The target is the protein component of ribonuclease P: MRVRSGKHFERAYRQGSRARAEQLLVVAMENGLGTTRLGLSVGKRIWKHAHRRNRVRRVFREAFRLTYQDLPEGVDLILIPASSQLEPDLEQVKRELVMLAHKAHQRLLQKQAESEDPA

The starting nanobody, numbered sequentially along the chain, is: QVQLVESGGGLVQAGGSLRLSCAASGRSLSTYSMGWFRQAPGKEREFVAAITRRTGYPYYADSVKGRFTISRDNAKNTVYLQMNSLKPEDTAVYYCAAARRGFLGDGPDRYDYWGQGTQVTVSS

Predicted complex (target, then binder):
């Protein structure tokens, strides 16, 4: 499941909650659906060489596919390389993705609870 | 429905080790993310460790990293908590918990099934 719009990325960045580790930054936002969706933020502005950019995207997409059933339900997850020089490692990205997705989701839930107006 | 039974608790001196087991029946553990929690008298239930259902990735509370190891053996339908370098602060009732929906973090509310607990007492 993939998020495809640049406007989705902007909204997720402003309104979502995030977590970061060595190779990966994850932004999470609730999507109101029964599925979890992937967004990749690996843009040409920062990643000028297409083969490097495509390698990062391929590894991130594969990590998402292989860990899908361990990810939080009903969120959009925007995956961002932690550095512009990342040489991604699939097994490390998989471990970070699972940890960061749940951490970002927990932060999102806390943020929503804190913004609730008491009756 | 899954039923969880913890064992392996007991009294141990500080610096010692214990291995807790959580045996599951009714359903295969391969469908659950699993966690260990603990509760000392007068305190809230505290996250200790978790392991994902598919990838088998372990996660730990900061207070136990490097000392405790969670593992699973799906063939024996059992989850383990190896506890090394035990401290008096580790004294608590330890609970095994299972979650159906993805990997769960450190919140007890995200776990659907719980065991009855096993007492661990670490003496000075």
């Amino acid at each position: 499941m993939r998020v495809r719009s640049g406007k989705h990325f902007e909204r997720a960045y402003r309104q979502g909650s995030r977590a970061r580790a060595e190779q990966l930054l994850v932004v999470a936002m609730e999507n109101g659906l029964g599925t979890t969706r992937l967004g990749l933020s690996v843009g040409k502005r920062i990643w000028k060489h297409a083969h490097r950019r495509n390698r990062v995207r391929r590894v991130f997409r594969e990590a998402f596919r292989l860990t899908y059933q361990d990810l939080p339900e009903g969120v959009d997850l925007i995956l961002i390389p932690a550095s512009s020089q990342l040489e991604p490692d699939l097994e490390q990205v998989k471990r970070e993705l699972v940890m960061l997705a749940h951490k970002a989701h927990q932060r999102l839930l806390q943020k929503q609870a804190e913004s609730e107006d008491p009756a | 429905q899954v039923q969880l039974v913890e064992s392996g608790g007991g009294l141990v001196q500080a610096g010692g080790s214990l291995r807790l087991s959580c045996a599951a029946s009714g359903r295969s553990l391969s469908t659950y993310s699993m966690g260990w929690f603990r509760q000392a008298p007068g305190k809230e239930r505290e996250f200790v460790a978790a392991i994902t259902r598919r990838t088998g990735y372990p996660y730990y509370a900061d207070s136990v990293k490097g000392r405790f190891t969670i593992s699973r053996d799906n063939a024996k339908n059992t989850v383990y908590l190896q506890m090394n370098s035990l401290k008096p602060e580790d004294t608590a009732v330890y609970y095994c918990a299972a979650a159906r929906r993805g990997f769960l973090g450190d919140g007890p509310d995200r776990y659907d099934y719980w065991g009855q607990g096993t007492q661990v007492t670490v003496s000075s």

All structures and binding changes described here are computed predictions, not laboratory measurements.

## Mutant 1

The first substitution, p.Asp106Arg in CDR3, reduces predicted binding. The binder's aspartate hydrogen-bonds to target Gln106, whereas the arginine mutant cannot be placed reliably. A long, positive side chain probably suits this spot poorly, given the target's nearby Lys103. The starting sequence remains the working design.

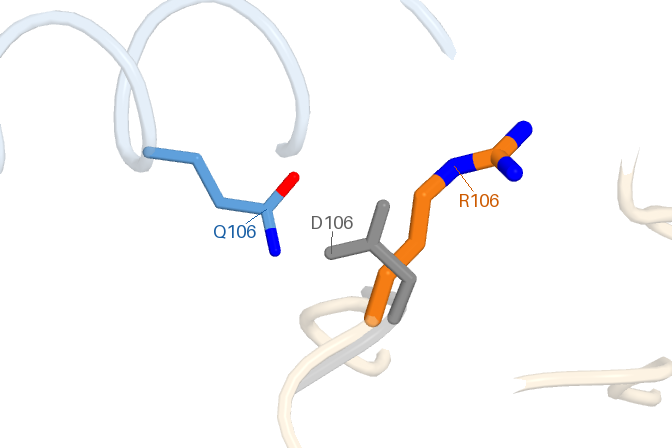
The p.Asp106Arg mutant laid onto the earlier pose near target Gln106, with the old side chain gray, the new one orange and target residues blue. Only one of the repeated predictions is pictured each time, with dashes for its possible hydrogen bonds; the text follows the consensus of the predictions, so the two can differ.

## Mutant 2

With p.Phe103Tyr, also in CDR3, predicted binding is improved. The phenylalanine only grazes target His102, but the tyrosine packs against target His105, and binder Thr55 gains packing on target Asp70. The hydroxyl may make the ring a better neighbor for a polar histidine. This mutant becomes the working design.

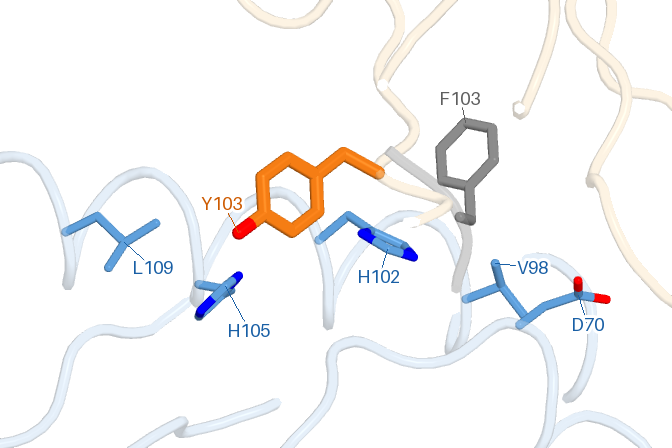
The p.Phe103Tyr substitution with target Asp70, Val98, His102, His105 and Leu109.

## Mutant 3

Together, p.Tyr59Arg in CDR2 and p.Leu104Asp in CDR3 are predicted to destabilize the complex severely. Binder Tyr59 lies against target Arg95, Val98 and Met99 and hydrogen-bonds to the Arg95 backbone. Binder Leu104 covers target Met99 and His102, with a backbone hydrogen bond to the latter. The mutant has no dependable pose. Charges on this partly hydrophobic helix face are probably costly, though either substitution could be responsible. Both are dropped.

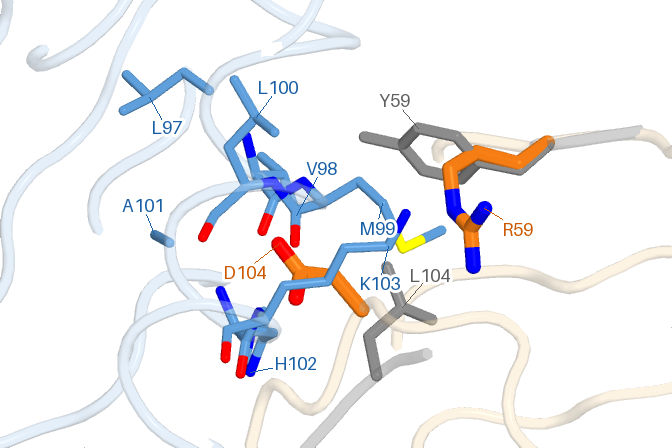
The p.Tyr59Arg and p.Leu104Asp substitutions laid onto the earlier pose, beside target Leu97 through Lys103.

## Mutant 4

Predicted binding is greatly reduced by p.Thr52Tyr in CDR2 combined with p.Asp106Ser. In the working design, binder Thr52 packs on and hydrogen-bonds to target Asp70, while binder Asp106 now pairs with target Lys103. The mutant's placement is uncertain. Tyrosine may crowd the threonine's site, and serine cannot form a salt bridge, but the two effects cannot be separated. Neither substitution is kept.

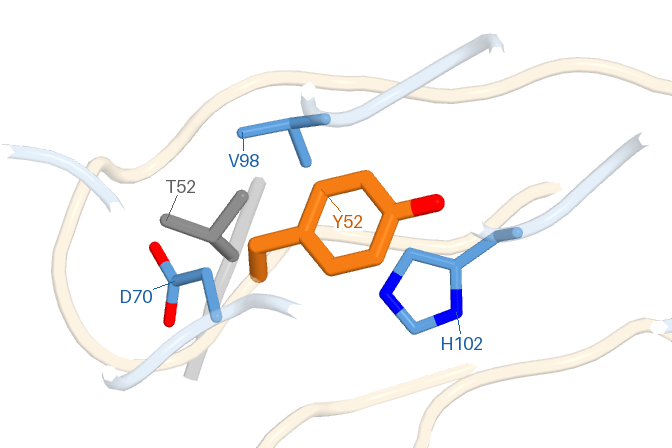
The p.Thr52Tyr substitution with target Asp70, Val98 and His102.

## Mutant 5

In CDR2, p.Arg54Leu reduces predicted binding. The binder's arginine rests on target Gln69 and Asp70 and makes a backbone hydrogen bond to Asp70. No clear docking emerges with leucine. It could in principle keep that backbone bond, so the loss may reflect arginine's reach or its charge beside an acidic residue. Arg54 stays.

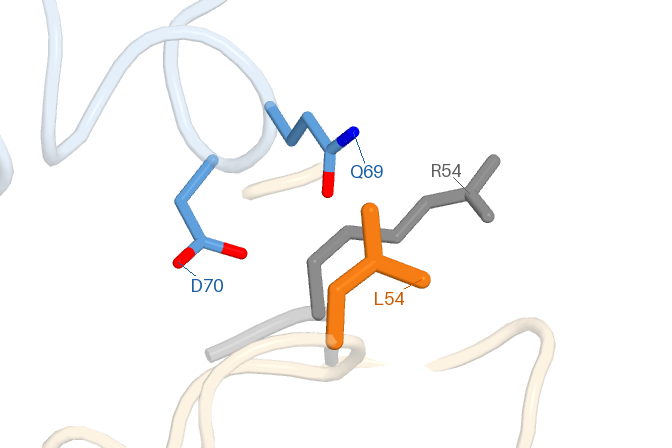
The p.Arg54Leu mutant laid onto the earlier pose, next to target Gln69 and Asp70.

## Mutant 6

The pairing of p.Tyr57Trp in CDR2 with p.Tyr103Ile is predicted to destabilize the complex strongly. Binder Tyr57 hydrogen-bonds to and packs on target Arg95, and binder Tyr103 leans on target His105. The mutant gives no trustworthy arrangement. Tryptophan may be too bulky, or isoleucine may fail to reach the histidine. The working design keeps both tyrosines.

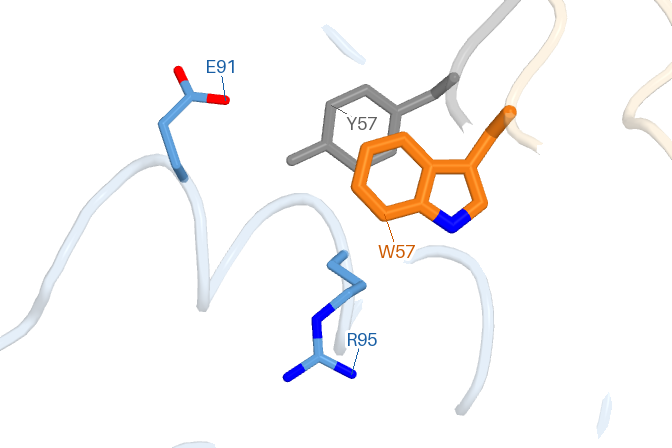
The p.Tyr57Trp substitution with target Glu91 and Arg95.

## Mutant 7

On its own, p.Thr52Gln reduces predicted binding. The threonine's hydrogen bond and packing with target Asp70 give way to a poorly defined complex. Glutamine can also donate hydrogen bonds, so polarity alone seems insufficient. As the tyrosine mutant hinted, this position may need a short side chain. Thr52 is retained.

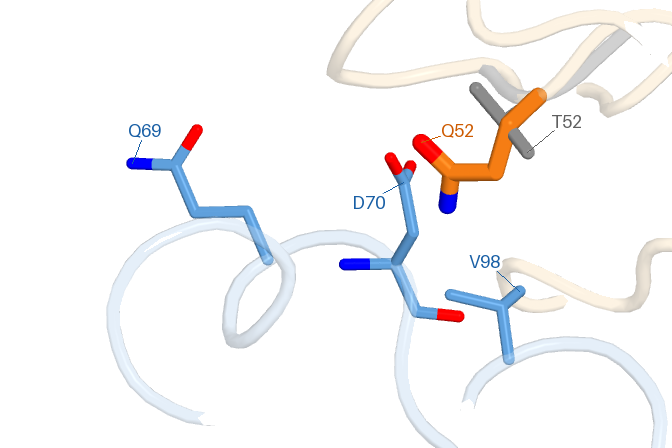
The p.Thr52Gln mutant laid onto the earlier pose, with target Gln69, Asp70 and Val98.

## Mutant 8

Combining p.Tyr59Leu with p.Asp106Glu leaves predicted binding sharply reduced. Neither the tyrosine's contacts with target Arg95, Val98 and Met99 nor the aspartate's salt bridge to target Lys103 can be followed in the mutant, whose position is unresolved. Leucine lacks the ring and hydroxyl, and glutamate keeps the charge but moves it outward. Either could matter, and both are discarded.

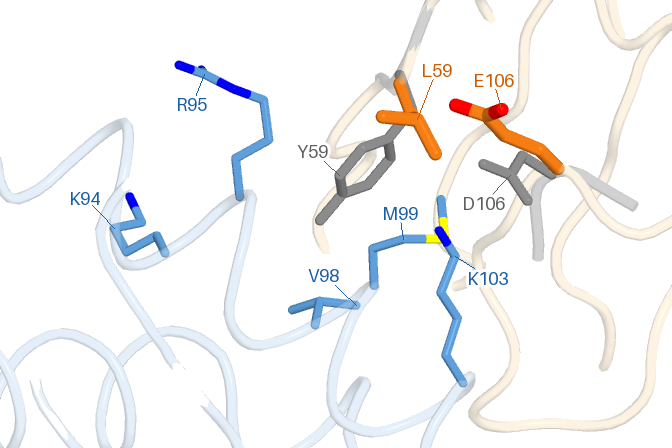
The p.Tyr59Leu and p.Asp106Glu substitutions laid onto the earlier pose, with target Lys94, Arg95, Val98, Met99 and Lys103.

## Mutant 9

In CDR2, p.Thr55Leu is predicted to stabilize the complex substantially. Leucine gives up the threonine's side-chain hydrogen bond to target Asp70, keeps the backbone bond and packing there, and also reaches target Thr67. Elsewhere, binder Tyr57 gains packing on target Val98, and binder Arg101 forms a salt bridge with target Glu73. Fuller nonpolar contact with the helix apparently outweighs the lost bond. This is the new working design.

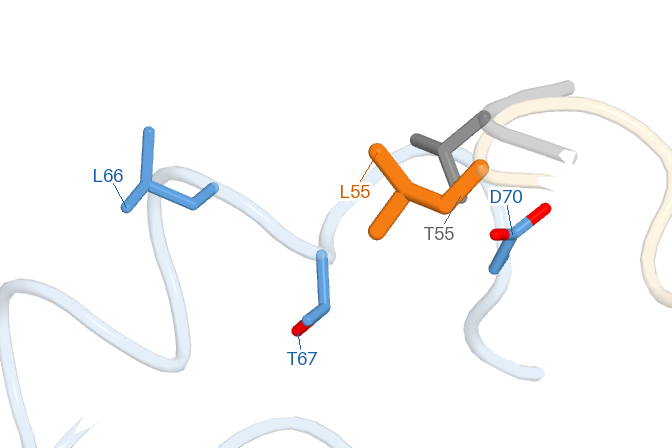
The p.Thr55Leu substitution with target Leu66, Thr67 and Asp70.

## Mutant 10

At the same position, p.Leu55Tyr greatly reduces predicted binding. Leucine sits against target Thr67 and Asp70, but the tyrosine mutant finds no convincing fit. The space probably accepts a branched aliphatic group more readily than a long, rigid ring. Leu55 stays.

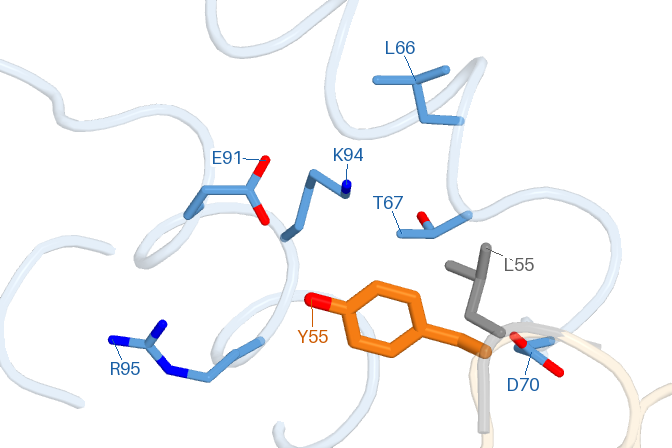
The p.Leu55Tyr substitution with target Leu66, Thr67, Asp70, Glu91, Lys94 and Arg95.

## Mutant 11

Predicted binding is reduced by p.Leu104Tyr. Tyrosine preserves the leucine's packing and backbone hydrogen bond with target His102 and adds contact with target Val98. However, binder Arg110 loses its hydrogen bond to target His105. The larger ring may disturb how CDR3 settles on the helix, and the substitution is not carried forward.

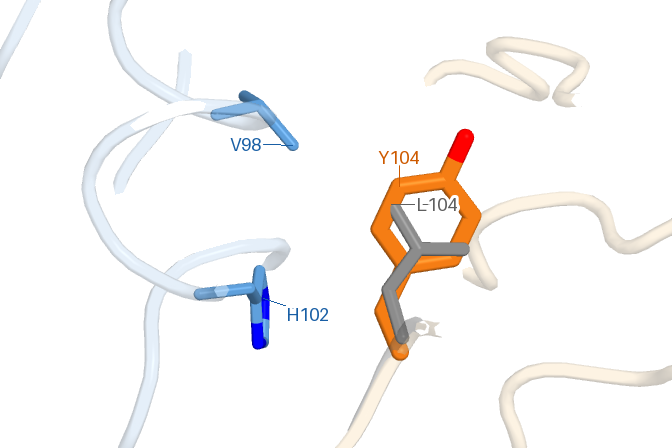
The p.Leu104Tyr substitution with target Val98 and His102.

## Mutant 12

The adjacent CDR2 substitutions p.Tyr57Leu and p.Pro58Ala improve predicted binding. The tyrosine hydrogen-bonds to target Lys94 and packs on Lys94, Arg95 and Val98, while leucine keeps only Val98. The proline has no steady contact, but alanine makes a backbone hydrogen bond to target Arg95.

Binder Tyr59 regains packing on target Arg95, binder Leu104 on target Met99, and binder Asp106 recovers its salt bridge to target Lys103. Binder Arg53 loses its bond to the target's Gln69 backbone, and binder Arg101 its bridge to target Glu73. A smaller side chain and freer backbone may seat the loop better, although neither substitution can be credited alone. Both enter the working design.

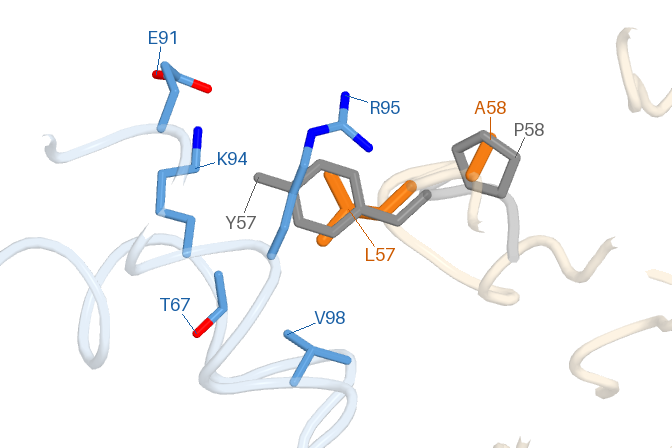
The p.Tyr57Leu and p.Pro58Ala substitutions with target Thr67, Glu91, Lys94, Arg95 and Val98.

## Mutant 13

With p.Leu55Gly, predicted binding is markedly reduced. Glycine only brushes target Asp70, losing the leucine's backbone bond there and its packing on target Thr67. The binder shifts: its Thr52 meets target His102 and its Arg53 bonds to target Gln69 and Asp70, but its Tyr59 lets go of target Arg95 and Met99. Leucine's bulk seems to help hold CDR2 in register, and it is retained.

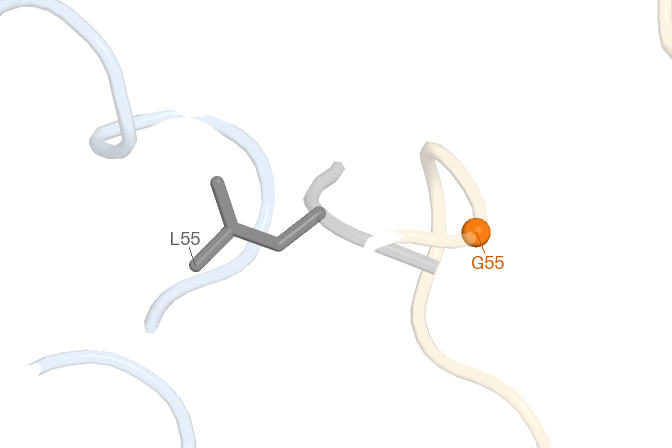
The p.Leu55Gly substitution, with the old binder laid onto the new pose and no target residue close enough to draw.

## Mutant 14

In CDR3, p.Arg101Tyr leaves predicted binding essentially unchanged. The arginine by now only skims target Glu73, and tyrosine makes no lasting contact, so there is apparently little to lose. The working design keeps Arg101.

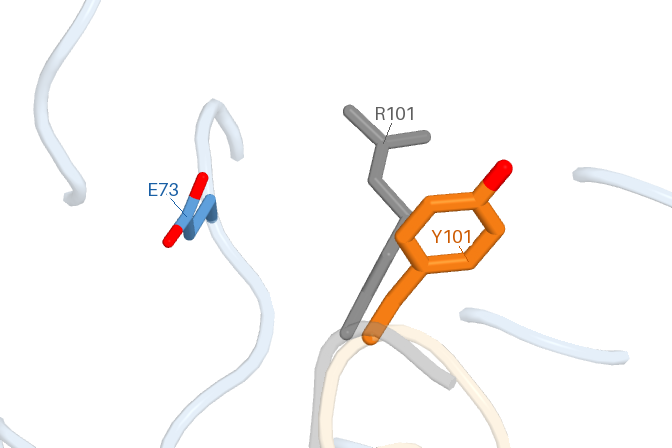
The p.Arg101Tyr substitution with target Glu73.

## Mutant 15

A large destabilization is predicted for p.Arg53Leu in CDR2. The arginine now forms a salt bridge with target Glu73, whereas leucine has no persistent partner. The binder moves, losing its Thr52 contacts and Arg54 backbone bond to target Asp70. New contacts from binder Arg54, Leu57 and Arg101 to target Asp70, Lys94 and Gln69, respectively, do not compensate. The salt bridge probably anchors this edge of the interface, and Arg53 stays.

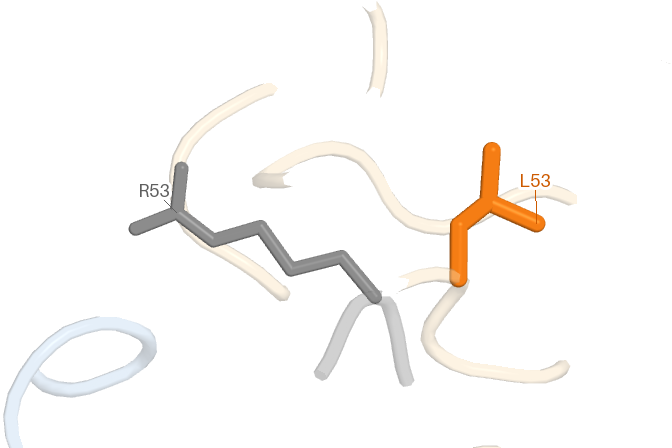
The p.Arg53Leu substitution, with the old binder laid onto the new pose and no target residue near enough to show.

## Mutant 16

Predicted binding is about the same with p.Leu104Ile. Isoleucine packs on target Met99 and His102 as leucine does, though without the backbone hydrogen bond to His102. An aliphatic side chain of this size appears sufficient. The working design keeps Leu104.

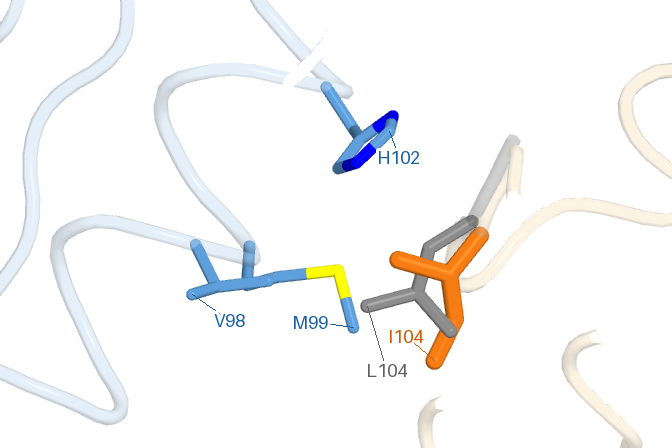
The p.Leu104Ile substitution with target Val98, Met99 and His102.

## What the predictions favor

The best design is mutant 12, carrying p.Thr55Leu, p.Tyr57Leu, p.Pro58Ala and p.Phe103Tyr. Its interface is modelled with confidence, and its predicted binding is greatly improved over the start.

Its sequence is: QVQLVESGGGLVQAGGSLRLSCAASGRSLSTYSMGWFRQAPGKEREFVAAITRRLGLAYYADSVKGRFTISRDNAKNTVYLQMNSLKPEDTAVYYCAAARRGYLGDGPDRYDYWGQGTQVTVSS

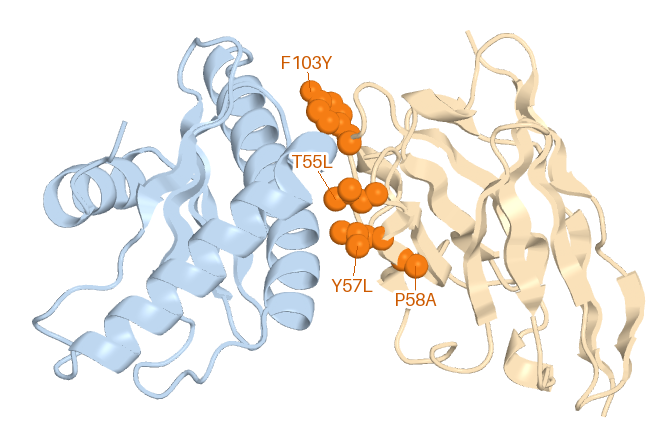
The final complex, with the target pale blue, the binder pale orange and side chains that differ from the start as orange spheres.

Around the target's helical Thr67, Gln69 and Asp70 and its loop residue Glu73, the predictions favor a short, polar threonine at binder position 52, arginines at 53 and 54, and leucine at 55. Size appears crucial at 55, where both glycine and tyrosine fare far worse.

Along the target helix from Arg95 to Gln106, they favor Leu57 with Ala58, tyrosines at 59 and 103, a medium aliphatic residue at 104, and Asp106 opposite target Lys103. The evidence for Tyr59 comes only from double mutants. Binder Arg110 contacts target His102, His105 and Gln106 but is never varied, while position 101 seems to contribute little.

The changes to avoid are a longer side chain at 52, leucine in place of either CDR2 arginine, tyrosine at 55 or 104, glycine at 55, and charge reversal at 106.